The target is a protein of the peptidase inhibitor I78 family from Alphaproteobacteria, possibly a single domain of it. The binder is an antibody Fv, with residues numbered sequentially along each chain.

Target sequence: MRILTLGLMAVPLAACATTPAPDTPADQPPPMAGACNADAAQSHVGSTVSAAIGATIQKESGARSLRWGPPNSAWTMDYREDRVNVRYDDEMKITEITCG

Starting binder: VH: DVQLQESGPSLVKPSQTLSLTCSVTGDSSRTQLYSWIRKFPGNRLEYMGYVTNNGSTDYNPSLKSRISITRDTSKNQYYLDLNSVTTEDTATYYCANHVFEYWGQGTLVTVSA VL: DIVLTQSPATLSVTPGNSVSLSCRASQSVGNFLHWYQQKSHESPRLLIKYAKTRESGIPSRFSGSGSGTDFTLSINSVETEDFGMYFCQQDFRLPLTFGGGTKLEIK

Computed backbone of the complex, before any changes:
Amino acid sequence: MRILTLGLMAVPLAACATTPAPDTPADQPPPMAGACNADAAQSHVGSTVSAAIGATIQKESGARSLRWGPPNSAWTMDYREDRVNVRYDDEMKITEITCG
Amino acid sequence: DVQLQESGPSLVKPSQTLSLTCSVTGDSSRTQLYSWIRKFPGNRLEYMGYVTNNGSTDYNPSLKSRISITRDTSKNQYYLDLNSVTTEDTATYYCANHVFEYWGQGTLVTVSA
Amino acid sequence: DIVLTQSPATLSVTPGNSVSLSCRASQSVGNFLHWYQQKSHESPRLLIKYAKTRESGIPSRFSGSGSGTDFTLSINSVETEDFGMYFCQQDFRLPLTFGGGTKLEIK
Repeated sequence: MRILTLGLMAVPLAACATTPAPDTPADQPPPMAGACNADAAQSHVGSTVSAAIGATIQKESGARSLRWGPPNSAWTMDYREDRVNVRYDDEMKITEITCG
Repeated sequence: DVQLQESGPSLVKPSQTLSLTCSVTGDSSRTQLYSWIRKFPGNRLEYMGYVTNNGSTDYNPSLKSRISITRDTSKNQYYLDLNSVTTEDTATYYCANHVFEYWGQGTLVTVSA
Repeated sequence: DIVLTQSPATLSVTPGNSVSLSCRASQSVGNFLHWYQQKSHESPRLLIKYAKTRESGIPSRFSGSGSGTDFTLSINSVETEDFGMYFCQQDFRLPLTFGGGTKLEIK
């Protein structure tokens, strides 16, 4: 039985918009549990958004999927341990790489 | 600013390996990866693949297992190997930074007996 | 692979006139579409990134428009240095792909 502790640091409720995953081709073997490691891809913060950088971030983090966060967009509030989230600004520069 | 320059042989015989070097100078501190692109006679451009400073790669499936892209970050050099070439690999070969903002001058490689 | 179809293949124009070059993608690429110029004996030069953003140092007579599948490069008042090849390139999905090009030539 998991006791739901209401989040102390609840982020403001995001709109229901779902950001589509990039149209990347590869089905990869299922990763081991906890398979997103955003720390492994942090060198790409500040890089210009491209398909190549996205694919590289996904590969280096070990994530099964990547979700882009354009400026002023909202994500769903769900948490996925195998997803890497990549936010970028109006200059098309990556600002944040996280798991969830 | 980044400057890129391709070097290598201009003539390669069929069935041999084509090997090219991309030498990078200037301020490359913001560049995370380098790509190889080629232009065939008739002005068709083809993305070949990339290598990151961390050694991650991607290759165009059209080149299958014939391609290898490697790097030596201490020399700031990036290498293309294309195995088992045929006359259809005759092209001008370019290296470029990520998002193809900076390109080398290109090097024409002719594959001929 | 995402196919980019450029039209026309050749475009003849008198300097001073304006032209539009088309690039159509086989599936949506959002705004991840770039335009390049390549003059004879030169390397490609990035003109427009992300469909509409002019690269630094590119003259204001060049502009880009479109999103999704239909993209246009416009050159207002073509100058003699503008003749050459123009390519679109999608940056949405690997493998990266280029259009077949439009040759802009003097009429």

The site centers on a target loop, Thr48 to Ser50, and the following helix, which carries Ala51 and Ala52. Nearby strands add Met92 and other largely nonpolar side chains. All complexes described here are modeled, and every binding outcome is a prediction drawn from them, not a measurement. Each step is compared with the baseline, the best design up to that point.

## Step 1: light D91E

Light D91E is predicted to be a large loss for binding. In CDR-L3, Asp91 rests against target Ser50 and hydrogen-bonds to the backbone of Ala51, partly through its own backbone. Glutamate keeps these contacts, so they do not explain the loss. Its extra methylene may be hard to accommodate so close to the target's main chain. The starting design remains the baseline.

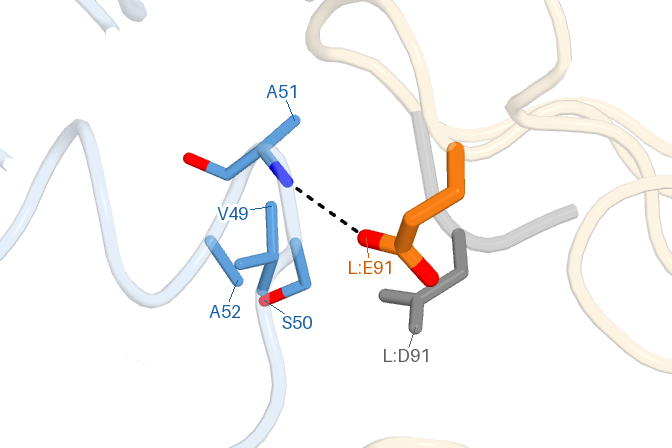
Light D91E beside target Val49, Ser50, Ala51 and Ala52, with the old side chain gray, the new one orange and target residues blue. These views use one predicted model apiece and draw its polar contacts as dashes; only those that persist from model to model count as bonds in the text.

## Step 2: heavy T52D

With heavy T52D, the binder is predicted to bind more strongly than the baseline. Thr52, in CDR-H2, lies against target Thr56, whereas aspartate makes no lasting contact, and the pose shifts. Heavy Tyr50 loses its hydrogen bonds to target Ala52 and Thr56. Light Asn31 gains one to target Tyr88, and light Phe32 trades target Met92 for Ser50 and Trp68. The benefit seems indirect, arising from the new seating. The replacement is carried forward.

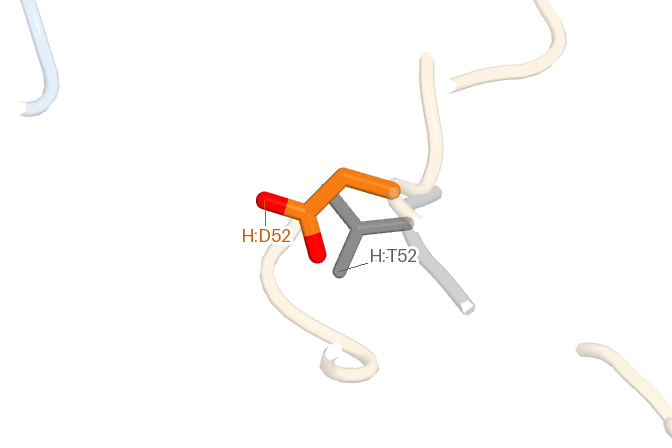
Heavy T52D, with the old binder laid onto the new pose and no target residue close enough to be drawn.

## Step 3: light G30L

Light G30L leaves the design a stronger binder in the prediction. Gly30, in CDR-L1, has no side chain and no steady contact, while leucine reaches target Trp68 and Pro70. Light Phe32 regains target Met92 but releases Ser50, and light Asn31 loses its hydrogen bond to target Tyr88. Covering the nonpolar tryptophan and proline rings plausibly outweighs those losses. Leu30 joins heavy Asp52 in the baseline.

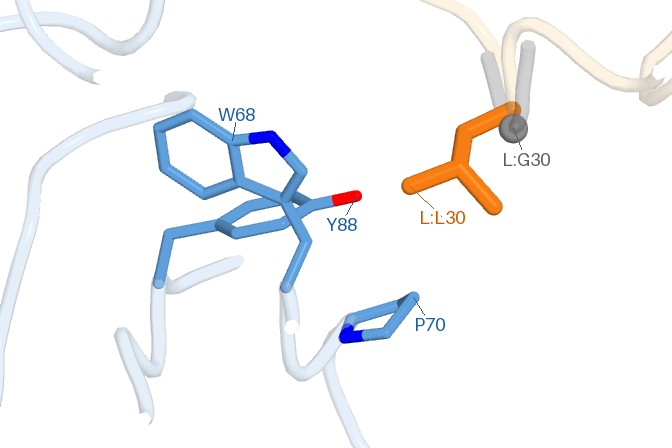
Light G30L with target Trp68, Pro70 and Tyr88.

## Step 4: light Y50F

Light Y50F is predicted to be binding-neutral. In CDR-L2, Tyr50 lies across target Thr48, Val49 and Met92 and hydrogen-bonds to the Val49 backbone. Phenylalanine preserves the packing without that bond, while light Leu30 slips off target Pro70. The ring thus appears to matter more than the hydroxyl. Tyrosine stays.

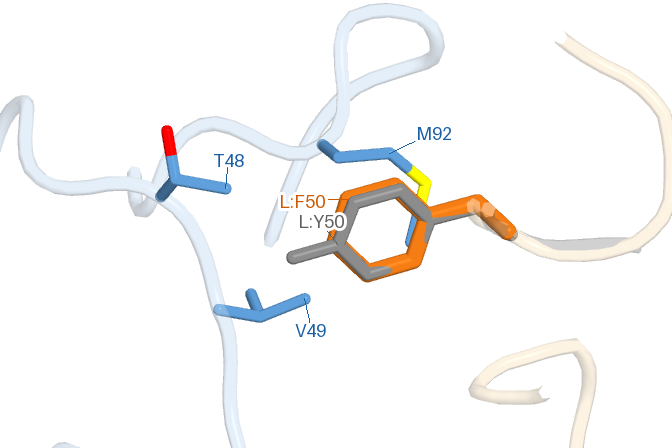
Light Y50F with target Thr48, Val49 and Met92.

## Step 5: light R93S

The light R93S variant is expected to bind about as strongly as the baseline. Arg93, in CDR-L3, forms a salt bridge with target Asp23 in the starting complex, but in the current baseline it only grazes target Ala51. Serine does the same, suggesting that the long, charged side chain now contributes little. The baseline is unchanged.

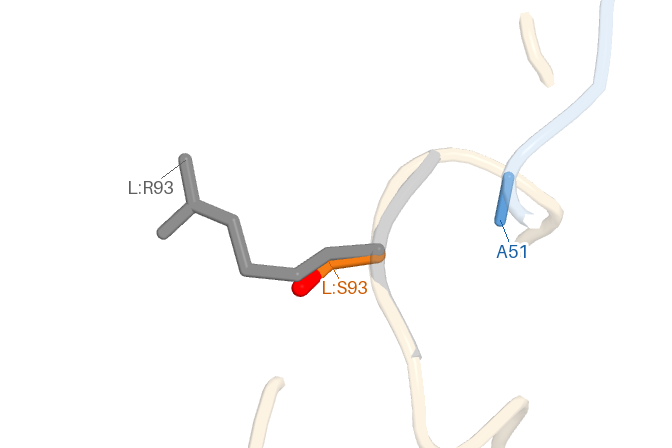
Light R93S near target Ala51.

## Step 6: heavy Y50F

Heavy Y50F leaves an about equally good binder in the model. This CDR-H2 tyrosine gave up its hydrogen bonds to the target in step 2 and now simply leans on target Ala52. Phenylalanine offers the same ring to that methyl group, which probably makes the hydroxyl dispensable. The replacement is not adopted.

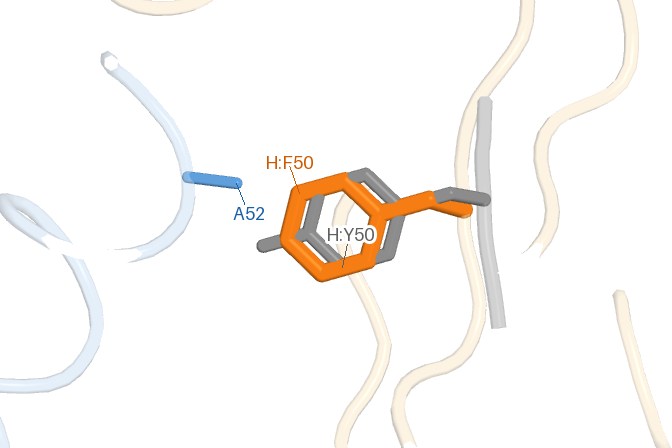
Heavy Y50F against target Ala52.

## Step 7: light Y50E

Light Y50E is a large computed loss for binding. Glutamate keeps contact with target Met92 but gives up the tyrosine's packing on Thr48 and Val49, along with the backbone hydrogen bond. Light Phe32 picks up target Ser50. Since phenylalanine manages without that bond, the likely costs are the missing ring and a charge set against a largely nonpolar surface. Tyr50 is retained.

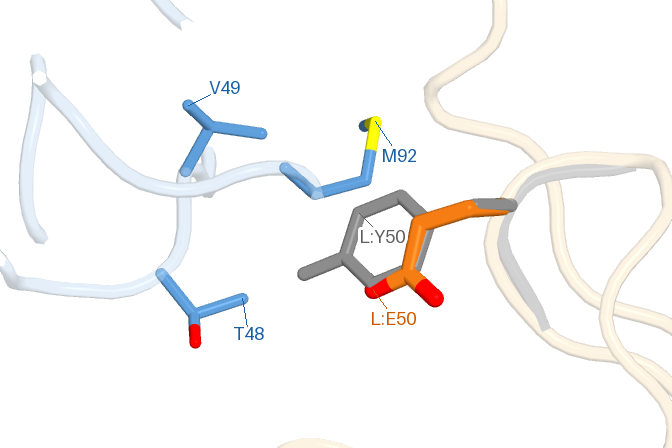
Light Y50E with target Thr48, Val49 and Met92.

## Step 8: light Y50K

With light Y50K, predicted binding is far weaker than the baseline's. Like tyrosine, lysine hydrogen-bonds to the backbone of target Val49 and touches Val49 and Met92, but it misses Thr48. Both charges thus fare badly here, even with the hydrogen bond preserved, which points to a preference for a broad, uncharged aromatic face. Tyrosine again stays.

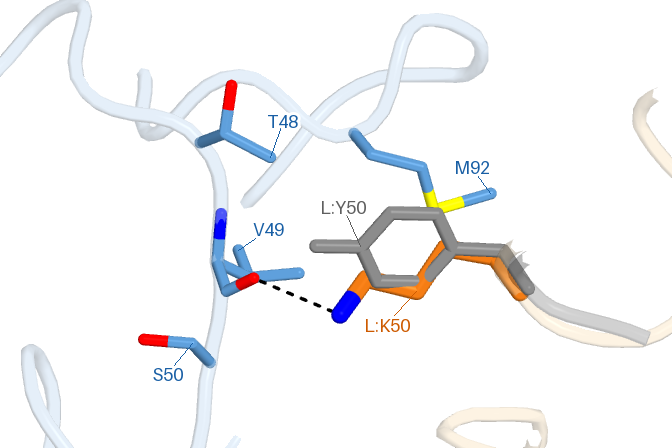
Light Y50K with target Thr48, Val49, Ser50 and Met92.

## Step 9: light L94M

Light L94M leaves predicted binding about where it was. Leu94, in CDR-L3, sits against target Ala51, and the longer, more flexible methionine extends to Ala52 as well. Either nonpolar side chain seems to suit these helix alanines, and the added reach brings no evident benefit. The baseline keeps leucine.

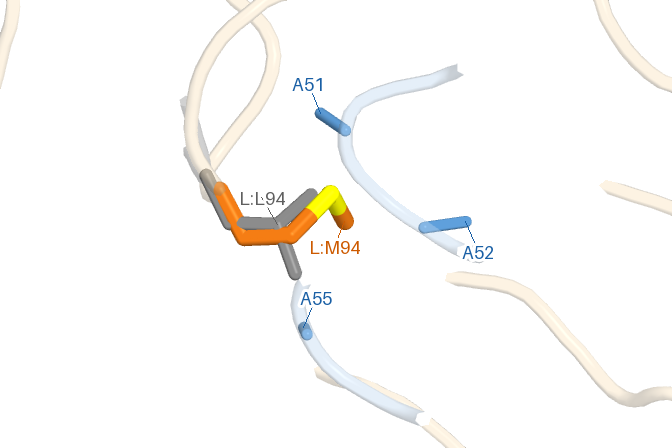
Light L94M beside target Ala51, Ala52 and Ala55.

## Step 10: heavy H98E

Heavy H98E is computed to be binding-neutral. His98, in CDR-H3, contacts target Ile53 in the starting complex but now only brushes Ser50. Glutamate has no persistent target contact. A new charge is presumably tolerated because this position lies at the margin of the interface. It is not carried forward.

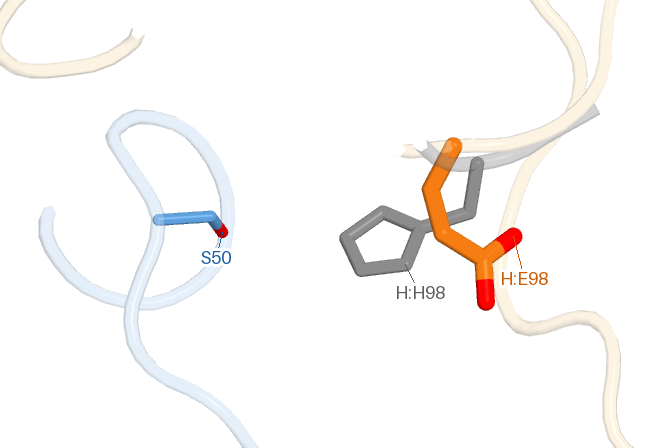
Heavy H98E near target Ser50.

## Step 11: light F32W

The light F32W variant is predicted to bind about as well as the baseline. Phe32, in CDR-L1, nestles among target Val49, Trp68, Tyr88 and Met92. Tryptophan keeps these partners, adds Ser50 and hydrogen-bonds to Tyr88, but light Leu30 loses target Trp68 and Pro70. What the larger ring gains may be canceled by what its neighbor gives up. Phe32 remains.

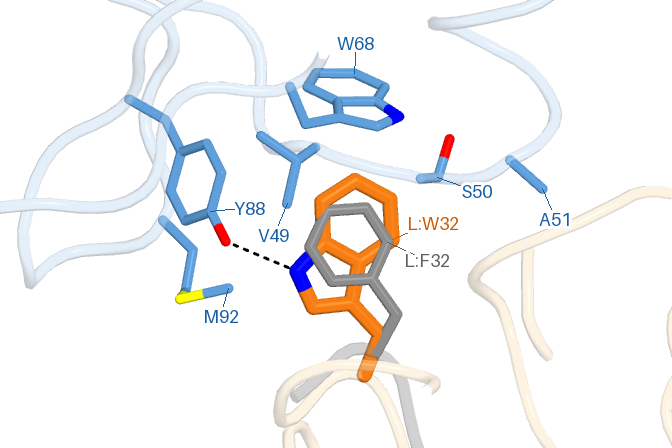
Light F32W among target Val49, Ser50, Ala51, Trp68, Tyr88 and Met92.

## Step 12: light R93A

Light R93A leaves the design an equally good binder, as modeled. Alanine, like arginine and serine, makes only glancing contact with target Ala51. Charged, polar and small nonpolar residues all perform alike, so this side chain appears to play little part in recognition. The baseline stands.

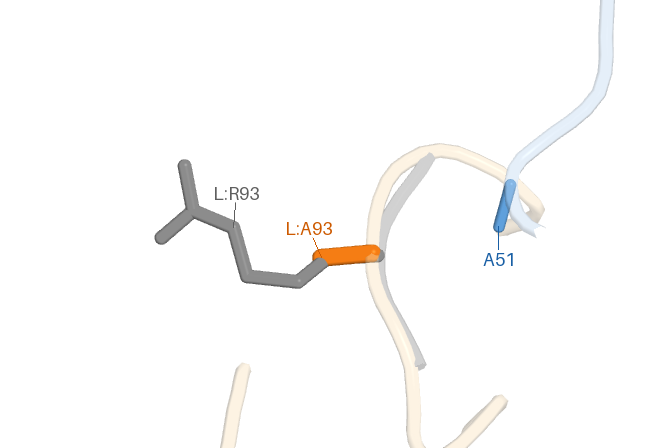
Light R93A near target Ala51.

## Step 13: light F32Y

Light F32Y is predicted to be a large loss for binding. Phenylalanine sits among target Val49, Trp68, Tyr88 and Met92, but the tyrosine variant cannot be placed reliably on the target, so its contacts are unknown. Bulk alone is an unlikely cause, since tryptophan is tolerated. A hydroxyl at the ring's tip may find neither room nor a partner in this hydrophobic cluster. Phenylalanine is kept.

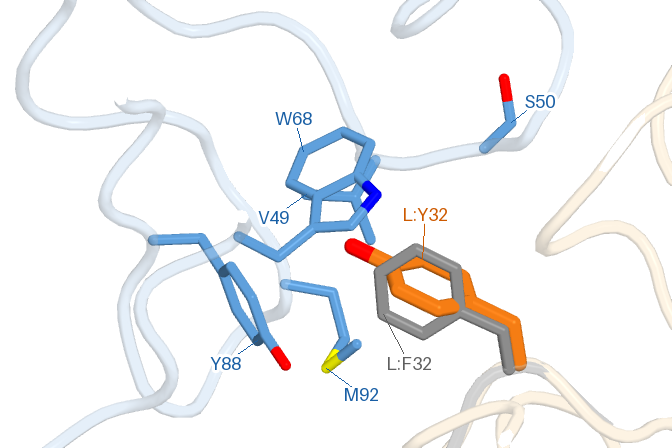
Light F32Y laid onto the earlier design's pose, with target Val49, Ser50, Trp68, Tyr88 and Met92.

## Step 14: light L30F

With light L30F, the binder is expected to match the baseline. Phenylalanine covers target Trp68 and Pro70, just as leucine does. Together with the weaker prediction for glycine, this suggests that the patch rewards a sizable hydrophobic side chain, whether aliphatic or aromatic. Leucine stays in place.

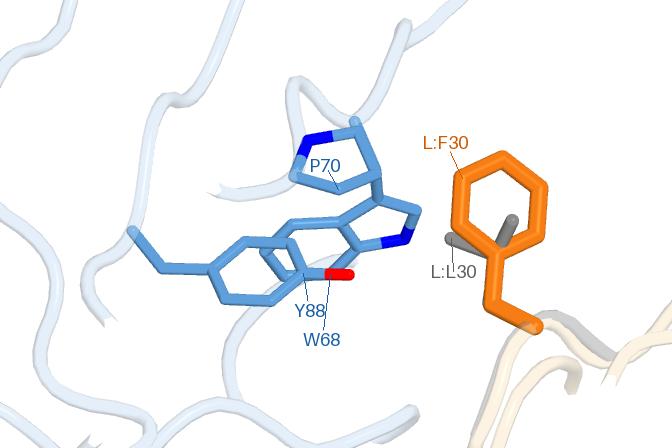
Light L30F with target Trp68, Pro70 and Tyr88.

## Step 15: light F92W

Light F92W leaves the design a far weaker binder in the prediction. Phe92, in CDR-L3, rests on target Trp68, and tryptophan does too. However, light Leu30 loses target Trp68 and Pro70, and light Phe32 also loses Trp68. Heavy Gln32 gains a hydrogen bond to target Ser47 and contact with Ile53, evidently without compensating. The larger ring probably crowds its neighbors off the surface they share. Phe92 is retained.

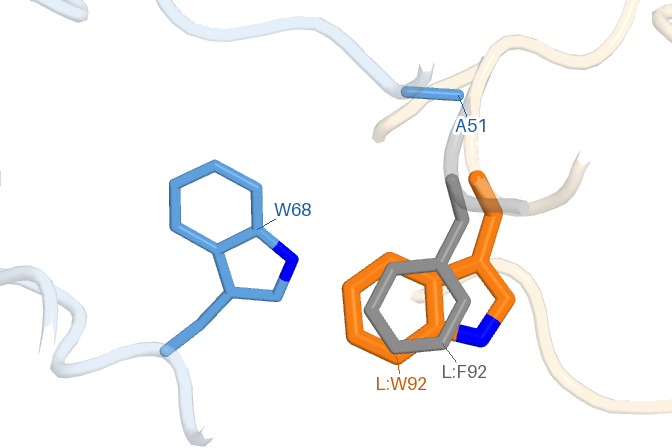
Light F92W with target Ala51 and Trp68.

## Step 16: heavy Y50R

Heavy Y50R is a predicted loss for binding. Arginine touches target Ala52 as tyrosine does, so the contacts alone give no reason. Given that phenylalanine is tolerated, a flexible, charged side chain may be a poorer match for the alanine methyl than an aromatic ring. The baseline keeps tyrosine.

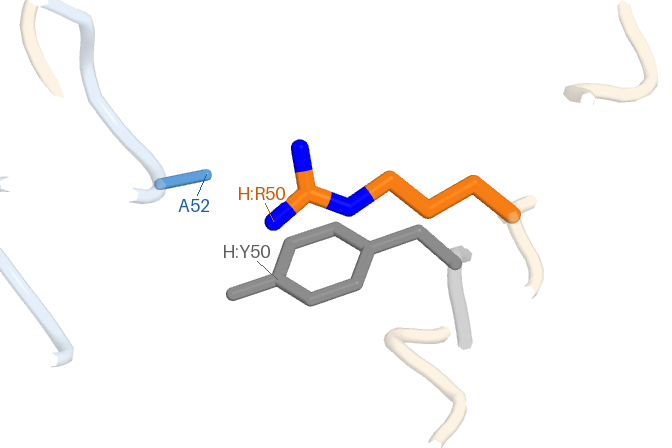
Heavy Y50R against target Ala52.

## Step 17: light L96M

The light L96M variant is modeled to bind about as strongly as the baseline. Leucine and methionine at this CDR-L3 position both just skim target Ala51, although light Leu94 gains contact with target Ala55 in the variant. An exchange of similar nonpolar residues with so little target contact seems to matter little. It is not adopted.

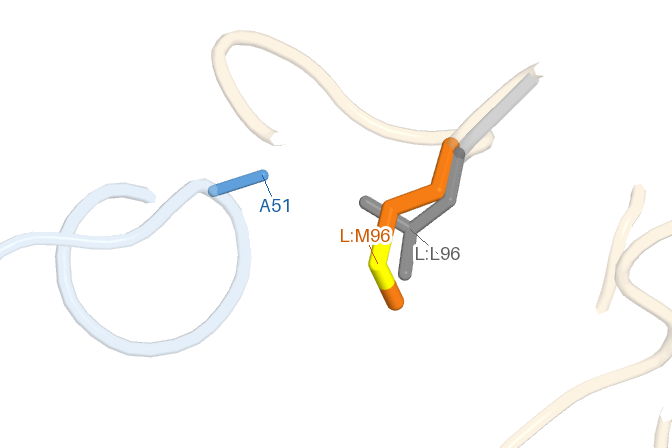
Light L96M near target Ala51.

## The resulting design

The best design is the one reached in step 3, carrying heavy T52D and light G30L. It is predicted to bind far more strongly than the starting design, and its interface is modeled with confidence.

Final binder: VH: DVQLQESGPSLVKPSQTLSLTCSVTGDSSRTQLYSWIRKFPGNRLEYMGYVDNNGSTDYNPSLKSRISITRDTSKNQYYLDLNSVTTEDTATYYCANHVFEYWGQGTLVTVSA VL: DIVLTQSPATLSVTPGNSVSLSCRASQSVLNFLHWYQQKSHESPRLLIKYAKTRESGIPSRFSGSGSGTDFTLSINSVETEDFGMYFCQQDFRLPLTFGGGTKLEIK

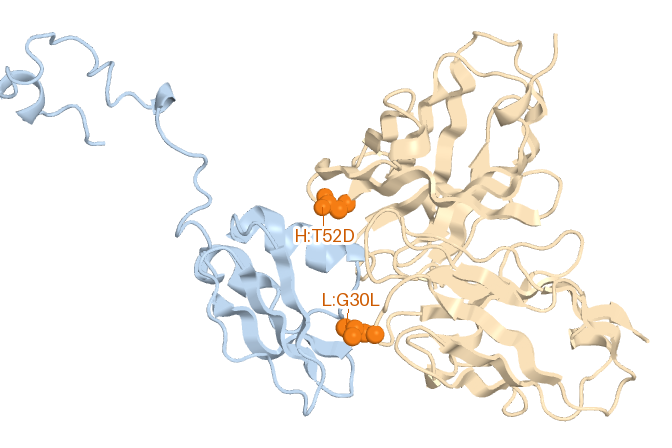
The whole final complex, with the target pale blue, the binder pale orange and the side chains that differ from the start as orange spheres.

## What the target asks of a binder

The predictions favor an interface carried mainly by the light chain and built on nonpolar packing. Light 30 does best with a substantial hydrophobic residue, leucine or phenylalanine, over target Trp68 and Pro70. Light 32 suits phenylalanine or tryptophan among target Val49, Trp68, Tyr88 and Met92, and light 92 suits phenylalanine against Trp68. Light 50 needs an aromatic ring across target Thr48, Val49 and Met92, with the hydroxyl optional. Light 91 favors the short aspartate beside the backbone of target Ala51, and light 94 accepts leucine or methionine on the same alanine.

On the heavy chain, the models favor an aromatic ring at position 50 against target Ala52. They also prefer aspartate to threonine at position 52, apparently through its effect on the pose. Light 93, light 96 and heavy 98 tolerate the replacements tried.

The predictions argue against charged side chains at position 50 of either chain, glutamate at light 91, tyrosine at light 32 and tryptophan at light 92. Around target Trp68, where neighboring binder side chains share one surface, they favor rings that fit together over rings that are simply larger.